Researcher: The target is the flagellar protein FliT from Terrilactibacillus: MDAVEKIYELTMALQQSISEYHKEARDETIEQIQSLLAERGEWMKKLPPSYSTEQKALGKKIVELNQVIDPGLKSICNDIRNDLIMLKRKRKTSHRYRNPYQGPPVDGMFLDKKE

The starting nanobody, numbered sequentially along its chain, is: QVQLVESGGGLVQPGGSLRLSCAASGSTGLGYRSGWYRQAPGKQRELVAHIGASGSIKYADSVKGRFTISRDNAKNTVYLQMNSLKPEDTAVYYCNELRLYSARSRRGNNPFIYSWGQGTQVTVSS

The two are predicted to dock like this:
């Protein structure tokens, strides 16, 4: 698979991951987005100095996808910044409010609902 | 540049406990998610635990119920309490932190940075 085709596939996957983003599952989605961006960046280092007609056509599709991707990434980054601002405010008011217990005081830290 | 420094590793008998610490110093940007990974000889680095700014926590199946991740935001430090240690927990433990570039200093298309510590050795042996 040539580099332009691979970048196109990764760009499609990136758009899909951004479209599935929501705050309740944010950490898993952000990890996937970061991984896709990193892999795409490595493949971009392998781009040739000139492109075939077919590669230029894929490049145009990549540019169009990025026009949707970029605002989505900006929105996700703004959500992250807001969480960090709120975390700083909770730190200044009380350490105990970081994770108020609703069940047993200690056992809540050991429970893992993902497995 | 952000520097992450691990401490608390060492040699311990099976069933024993250790507490790892990861302190962040120097700073640009804000740490969103902090975690611990480990790498045994000849194996790939694997997730041990993550803790996020949203309060989410995730553990690898192999450590659930034995390890606890926590964060002290005032000290900018992340901890891994390791109880009931087994020989298969022997590895170099690395902390990492997922950070976000500031909007004005974004480099290329990726707004995220991983930062990694140097690692601390944990050896569980009788």
């Amino acid at each position: 698979m040539d580099a332009v085709e691979k970048i196109y596939e990764l760009t499609m996957a990136l758009q899909q991951s951004i479209s599935e983003y929501h705050k309740e599952a944010r950490d898993e989605t952000i990890e996937q987005i970061q991984s896709l961006l990193a892999e795409r960046g490595e493949w971009m280092k392998k781009l040739p100095p000139s492109y075939s007609t077919e590669q230029k056509a894929l490049g145009k599709k990549i540019v169009e996808l990025n026009q949707v991707i970029d605002p989505g990434l900006k929105s996700i980054c703004n959500d992250i910044r807001n969480d960090l601002i709120m975390l700083k405010r909770k730190r200044k008011t009380s350490h105990r409010y970081r994770n108020p217990y609703q069940g047993p005081p200690v056992d809540g830290m050991f429970l893992d609902k993902k497995e | 540049q952000v520097q992450l420094v691990e401490s608390g590793g060492g040699l311990v008998q099976p069933g024993g406990s250790l507490r790892l610490s990861c302190a962040a110093s120097g700073s640009t940007g804000l740490g969103y998610r902090s975690g611990w990974y480990r790498q045994a000889p000849g194996k790939q680095r694997e997730l041990v635990a993550h803790i996020g700014a949203s309060g989410s926590i995730k553990y690898a199946d192999s450590v659930k119920g034995r390890f606890t991740i926590s964060r002290d935001n005032a000290k900018n430090t992340v901890y891994l309490q390791m109880n009931s240690l087994k020989p298969e927990d022997t590895a170099v433990y690395y902390c990492n932190e997922l950070r976000l570039y500031s909007a004005r200093s974004r480099r290329g298309n990726n707004p995220f940075i991983y930062s990694w510590g140097q690692g601390t050795q944990v050896t569980v042996s009788s």

Modeller: All structures and outcomes here come from computation rather than measurement.

Researcher: The first trial changes the binder's tyrosine 32 to methionine and serine 102 to aspartate. How does it fare?

Modeller: It underperforms the starting design in silico. Tyr32, in CDR1, hydrogen-bonds to target Asp27 and rests against target Ile30 and Ile80, while Ser102, in CDR3, grazes target Arg81. The variant has no reliable predicted placement, so its contacts cannot show which mutation is responsible.

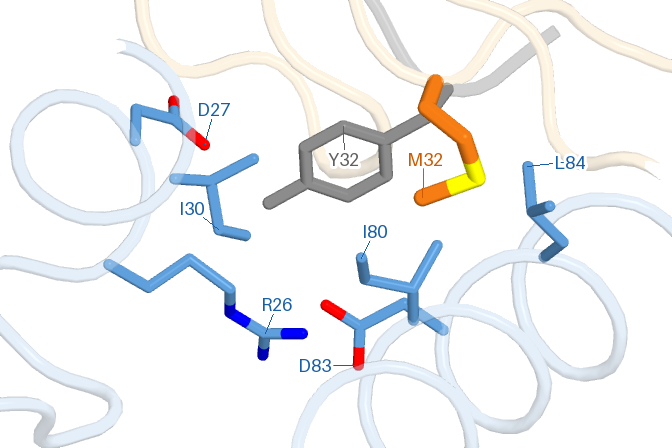
Tyrosine 32 to methionine near target Asp27, Ile30 and Ile80, with the old side chain gray, the new one orange and target residues blue. The close-ups each come from a single predicted structure, whose polar contacts are dashed; the description keeps to bonds found in a majority of the models.

Researcher: What about histidine 50 to arginine, tyrosine 59 to isoleucine, asparagine 110 to isoleucine and proline 111 to tyrosine?

Modeller: That set is far inferior to the start by the score. The CDR2 residues 50 and 59 have no consistent contacts to lose, but in CDR3, Asn110 lies against target Leu37 and Pro111 against target Cys77. Disturbing that pair may be why no convincing complex emerges.

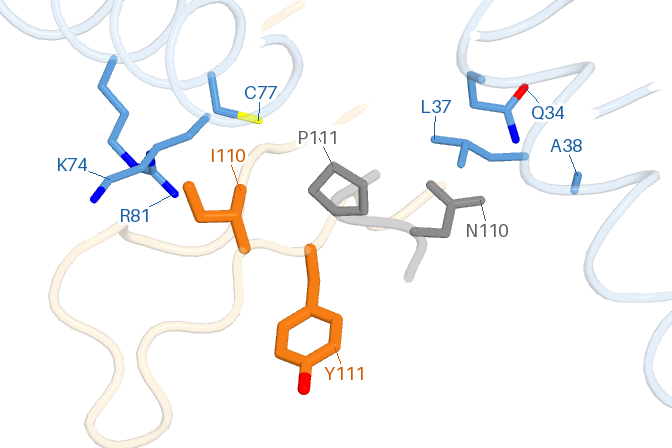
Asparagine 110 to isoleucine and proline 111 to tyrosine, with target Leu37 and Cys77.

Researcher: And tyrosine 32 to leucine alone?

Modeller: It outperforms the start in silico and becomes the best design so far. Leucine lacks tyrosine's hydroxyl and only brushes target Ile80 and Leu84. The binder shifts, and its Ser56 also loses a hydrogen bond to target Asp27. In exchange, binder Ser102 hydrogen-bonds to target Arg81, binder Asn110 bonds to the backbone of target Gln34, and binder Phe112 reaches target Ile33. The smaller residue may let CDR3 settle more closely.

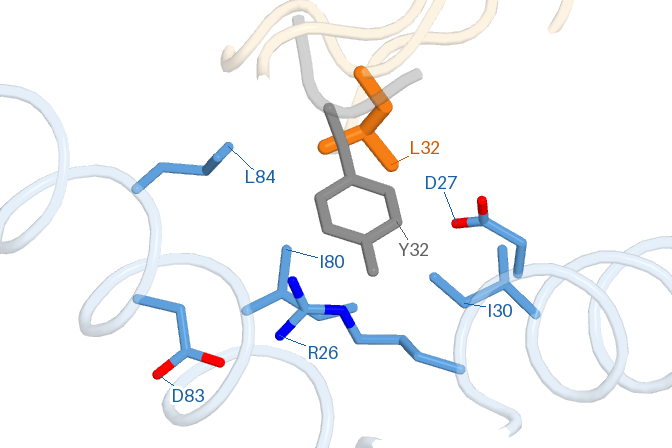
Tyrosine 32 to leucine, with target Asp27, Ile80 and Leu84.

Researcher: From there, leucine 32 to isoleucine with asparagine 110 to phenylalanine?

Modeller: The pair is predicted to be strongly deleterious, leaving no dependable pose. Phenylalanine cannot reproduce asparagine's hydrogen bond to target Gln34 and may crowd target Leu37. Isoleucine branches closer to the backbone than leucine, so CDR1 could suffer too.

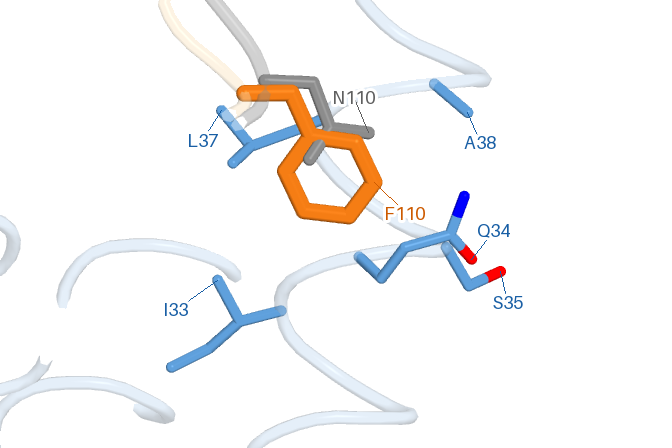
Asparagine 110 to phenylalanine, with target Gln34 and Leu37.

Researcher: What does alanine 53 to isoleucine do?

Modeller: It is predicted to be neutral and is not kept. The binder adopts a different pose, in which this CDR2 residue still meets target Leu84 and adds a backbone hydrogen bond to target Asp27, with no clear net benefit.

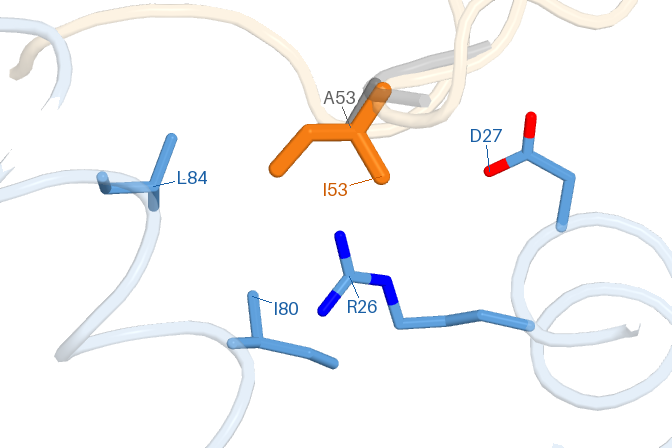
Alanine 53 to isoleucine, with target Asp27 and Leu84.

Researcher: Suppose alanine 53 to isoleucine comes with glycine 31 to leucine, isoleucine 57 to leucine and tyrosine 114 to aspartate.

Modeller: That is superior by the score, and all four carry forward. Position 53 moves from target Leu84 to lie against target Arg26, Asp27 and Ile30, with a backbone hydrogen bond to Asp27. Binder Ser54 gains hydrogen bonds to that same aspartate, and binder Arg33 packs against target Glu31.

Elsewhere on the binder, Leu31 only skims target Leu84, and Leu57 has no regular partner. Asp114 gives up tyrosine's hydrogen bond to target Glu31 and most of its contact with target Gln34, and the CDR3 contacts gained with Leu32 disappear. Closer CDR2 engagement may outweigh these losses, but Ile53 alone is neutral, so no single mutation earns the credit.

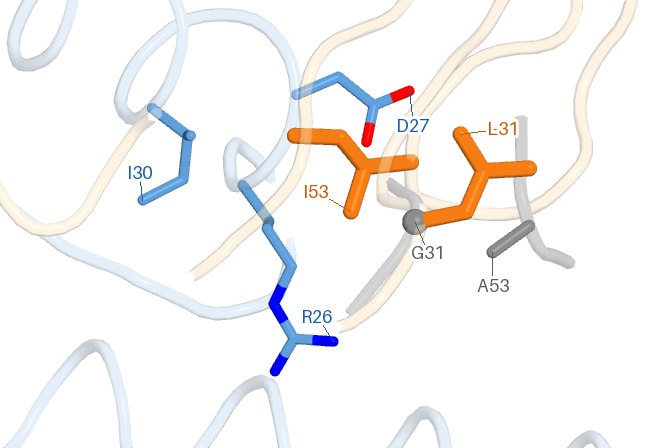
Alanine 53 to isoleucine and glycine 31 to leucine, with target Arg26, Asp27 and Ile30.

Researcher: Next, isoleucine 53 to alanine, tyrosine 101 to proline, glycine 108 to aspartate and asparagine 110 to aspartate?

Modeller: This underperforms the best design so far in silico. Ala53 trades isoleucine's contacts for a backbone hydrogen bond to target Arg91, and binder Ser54 loses its backbone bond to target Asp27. In CDR3, Pro101 retains the backbone bond to target Arg81, Asp110 stays on target Leu37, and position 108 remains unengaged. The visible losses point tentatively to CDR2.

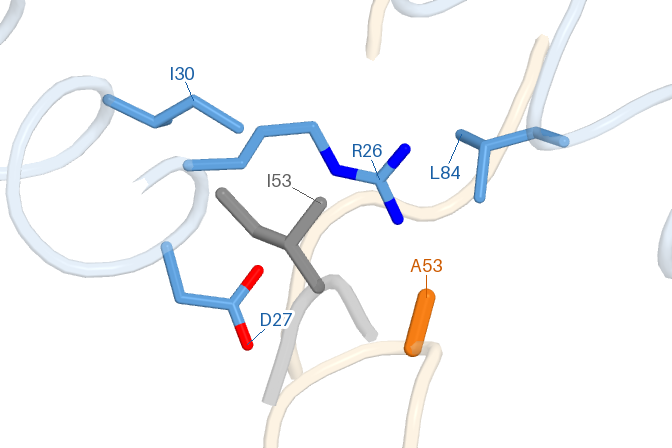
Isoleucine 53 to alanine, with target Arg26, Asp27 and Ile30.

Researcher: How about serine 54 to leucine and asparagine 110 to arginine?

Modeller: By the score it is far inferior, and its placement is uncertain. Leucine removes the hydroxyl that bonds to target Asp27, while arginine puts a long, charged chain beside the hydrophobic target Leu37. Either could contribute.

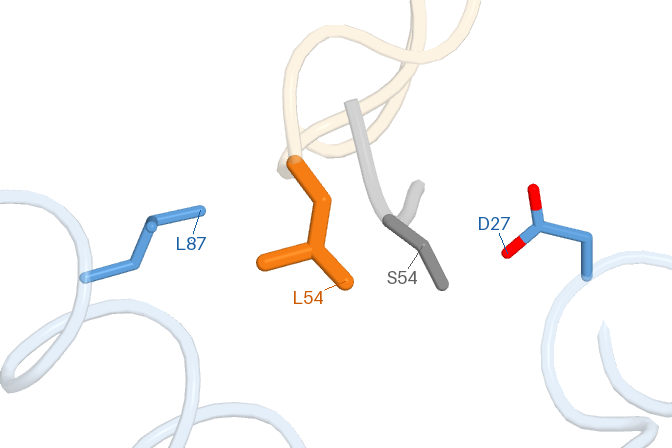
Serine 54 to leucine, with target Asp27 and Leu87.

Researcher: Serine 102 to tryptophan?

Modeller: It underperforms by a wide margin in silico. Where serine grazes target Arg81, tryptophan reaches target Leu73 and Lys74. But the pose shifts: binder Leu100 leaves target Ile80 and Arg81, and binder Tyr101 loses its backbone bond to that arginine. The bulky ring seems to gain its contacts at the expense of more valuable ones.

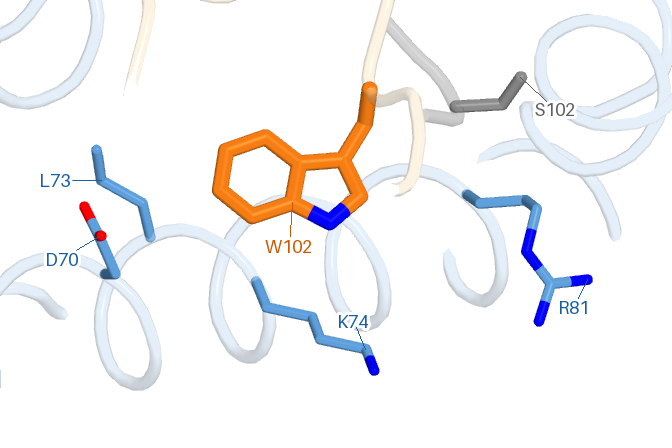
Serine 102 to tryptophan, with target Leu73, Lys74 and Arg81.

Researcher: What happens with glycine 52 to serine and proline 111 to leucine?

Modeller: They are predicted to be strongly deleterious together. Binder Ser52 turns a faint contact with target Asp27 into a hydrogen bond, but neighbouring Ile53 stops packing there. Binder Leu111 keeps target Cys77 but not Leu73, and binder Asn110 comes off target Leu37. Proline's rigid ring may be holding this part of CDR3 in shape.

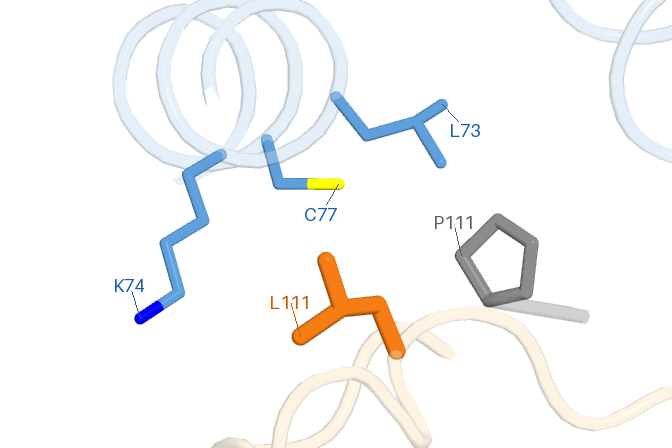
Proline 111 to leucine, with target Leu73 and Cys77.

Researcher: And isoleucine 53 to arginine, serine 56 to arginine, leucine 100 to valine and proline 111 to leucine?

Modeller: That combination is far inferior by the score, with no trustworthy pose. Arginines near target Asp27 might look complementary, but the set replaces three of the binder's packing residues at once, including Leu100 against target Cys77, Ile80 and Arg81. The individual effects cannot be separated.

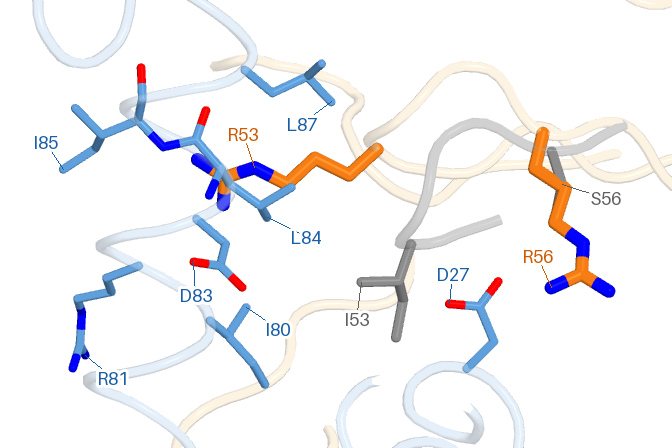
Isoleucine 53 to arginine and serine 56 to arginine, with target Asp27, Asp83 and Leu84.

Researcher: What about asparagine 110 to leucine by itself?

Modeller: It underperforms heavily in silico. Leucine looks a natural partner for target Leu37, which asparagine already touches, yet the binder can no longer be placed reliably. Since the two are similar in size, the polar amide or its effect on loop shape probably matters.

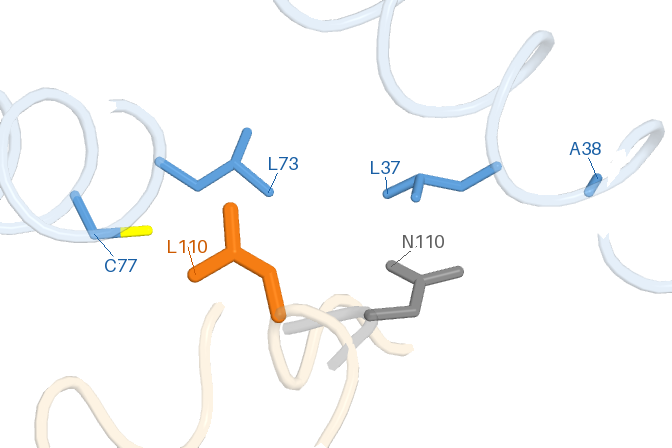
Asparagine 110 to leucine, with target Leu37 and Ala38.

Researcher: Leucine 100 to lysine?

Modeller: The mutation is predicted to be highly deleterious, and no clear binding mode remains. Leucine fits against target Cys77, Ile80 and Arg81. Lysine would bring a positive charge onto a largely nonpolar patch beside an arginine, a likely mismatch.

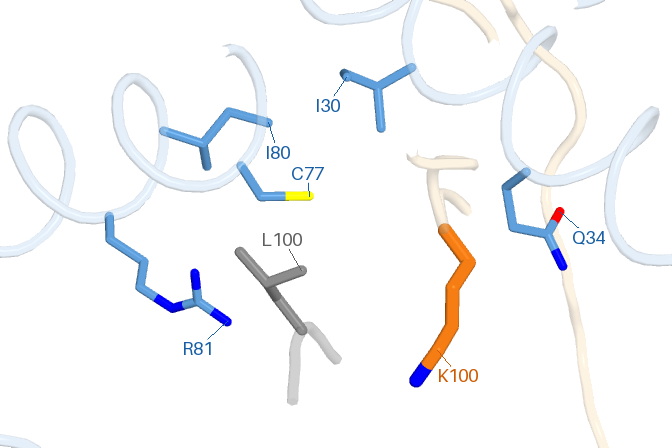
Leucine 100 to lysine, with target Cys77, Ile80 and Arg81.

Researcher: How do glycine 29 to alanine and serine 54 to glycine fare?

Modeller: They are about level with the best design so far by the score, and are not kept. Binder position 29 has no lasting contact either way. Gly54 loses serine's hydrogen bonds to target Asp27, and binder Arg33 loses packing on target Glu31. Binder Ile53 leaves target Asp27 and picks up target Leu84, which may compensate.

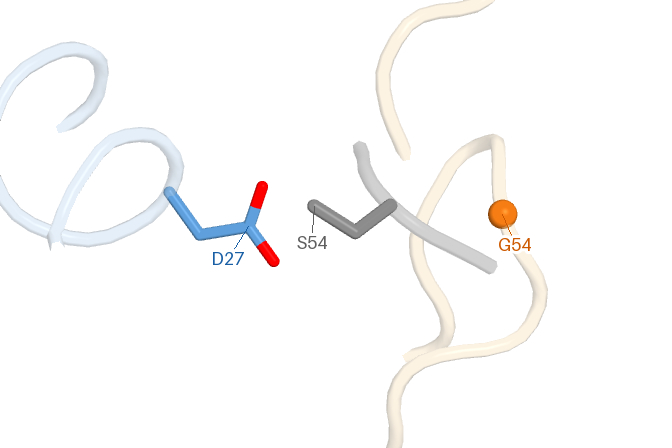
Serine 54 to glycine, with target Asp27.

Researcher: And serine 54 to glycine alone?

Modeller: This is predicted to be neutral, so serine stays. Glycine only brushes target Leu87, and both serine's hydrogen bonds and binder Ile53's packing on target Asp27 vanish. Those contacts therefore appear dispensable.

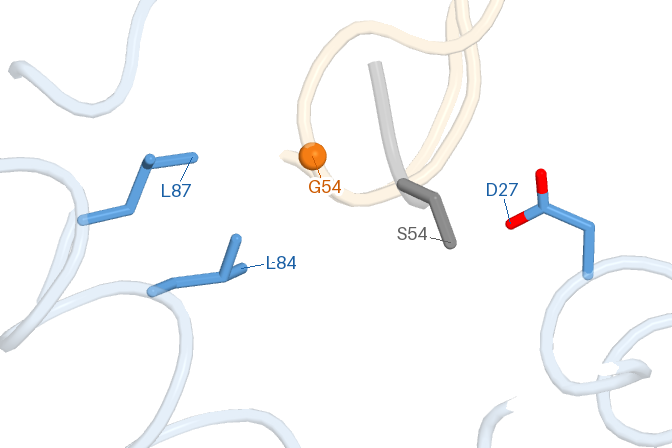
Serine 54 to glycine, with target Asp27, Leu84 and Leu87.

Researcher: What of glycine 29 to valine, arginine 33 to lysine, serine 56 to threonine and aspartate 114 to glycine?

Modeller: The variant is inferior by the score. On the binder, Lys33 preserves the packing and salt bridge with target Glu31, Val29 stays unengaged, and Thr56 still skims target Asp27. Gly114 loses a light contact with target Gln34, and binder Leu100 slips off target Ile80. That slip may matter, but the contacts do not identify its cause.

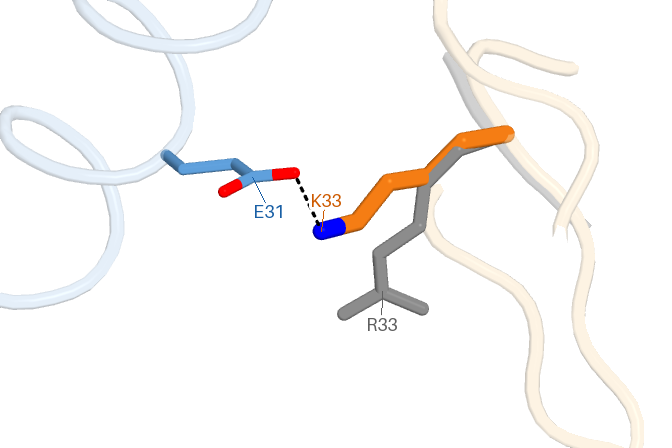
Arginine 33 to lysine, with target Glu31.

Researcher: Glycine 52 to alanine with tyrosine 101 to arginine?

Modeller: The pair is predicted to be beneficial, and both are kept. Their own contacts do not explain it: Ala52 still grazes target Asp27, and Arg101 keeps the backbone bond to target Arg81. As the pose shifts, binder Ile53 gains target Leu84 and binder Phe112 gains target Ile33. Ile53 also releases target Arg26 and its backbone bond to target Asp27, and binder Arg33 loses packing on target Glu31. The added hydrophobic contact may be worth more than what is lost.

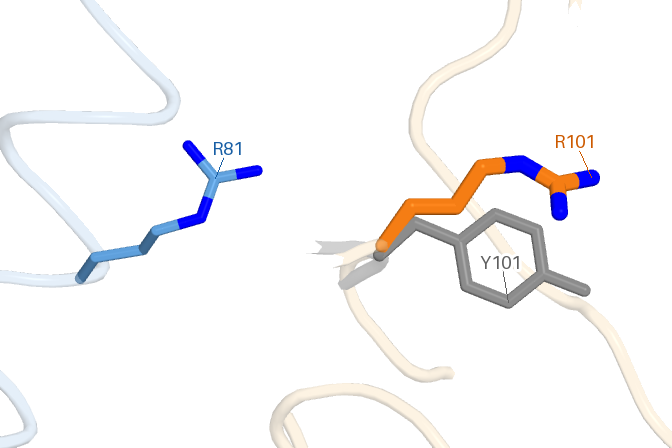
Tyrosine 101 to arginine, with target Arg81.

Researcher: Which design is best overall?

Modeller: The one carrying Leu31, Leu32, Ala52, Ile53, Leu57, Arg101 and Asp114. It far outperforms the start in silico, with moderate confidence in its predicted interface. Its sequence is: QVQLVESGGGLVQPGGSLRLSCAASGSTGLLLRSGWYRQAPGKQRELVAHIAISGSLKYADSVKGRFTISRDNAKNTVYLQMNSLKPEDTAVYYCNELRLRSARSRRGNNPFIDSWGQGTQVTVSS

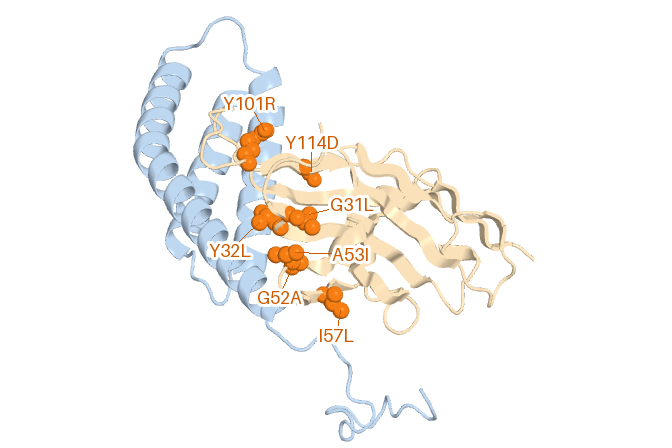
The final complex, with the target pale blue, the binder pale orange and side chains that differ from the start as orange spheres.

Researcher: What does this target want from a binder?

Modeller: The predictions favor hydrophobic coverage of its helices, mostly from CDR3. Binder Leu100 covers target Cys77, Ile80 and Arg81; binder Pro111 meets target Leu73 and Cys77; and the binder's aromatic Phe112 spans target Ile30, Ile33, Gln34 and Leu37. The binder's aliphatic Leu30 and Ile53 both meet target Leu84. Polar support comes from binder Arg33's salt bridge to target Glu31 and position 101's backbone bond to target Arg81.

On the binder, the predictions also favor leucine over tyrosine at 32 and a small polar asparagine at 110. They argue against lysine at 100, tryptophan at 102 and hydrophobic residues at 110. Replacing Pro111 looks risky too, though it is never changed alone. Hydrogen bonds to target Asp27 appear optional, and a new contact is unlikely to help if it unseats CDR3.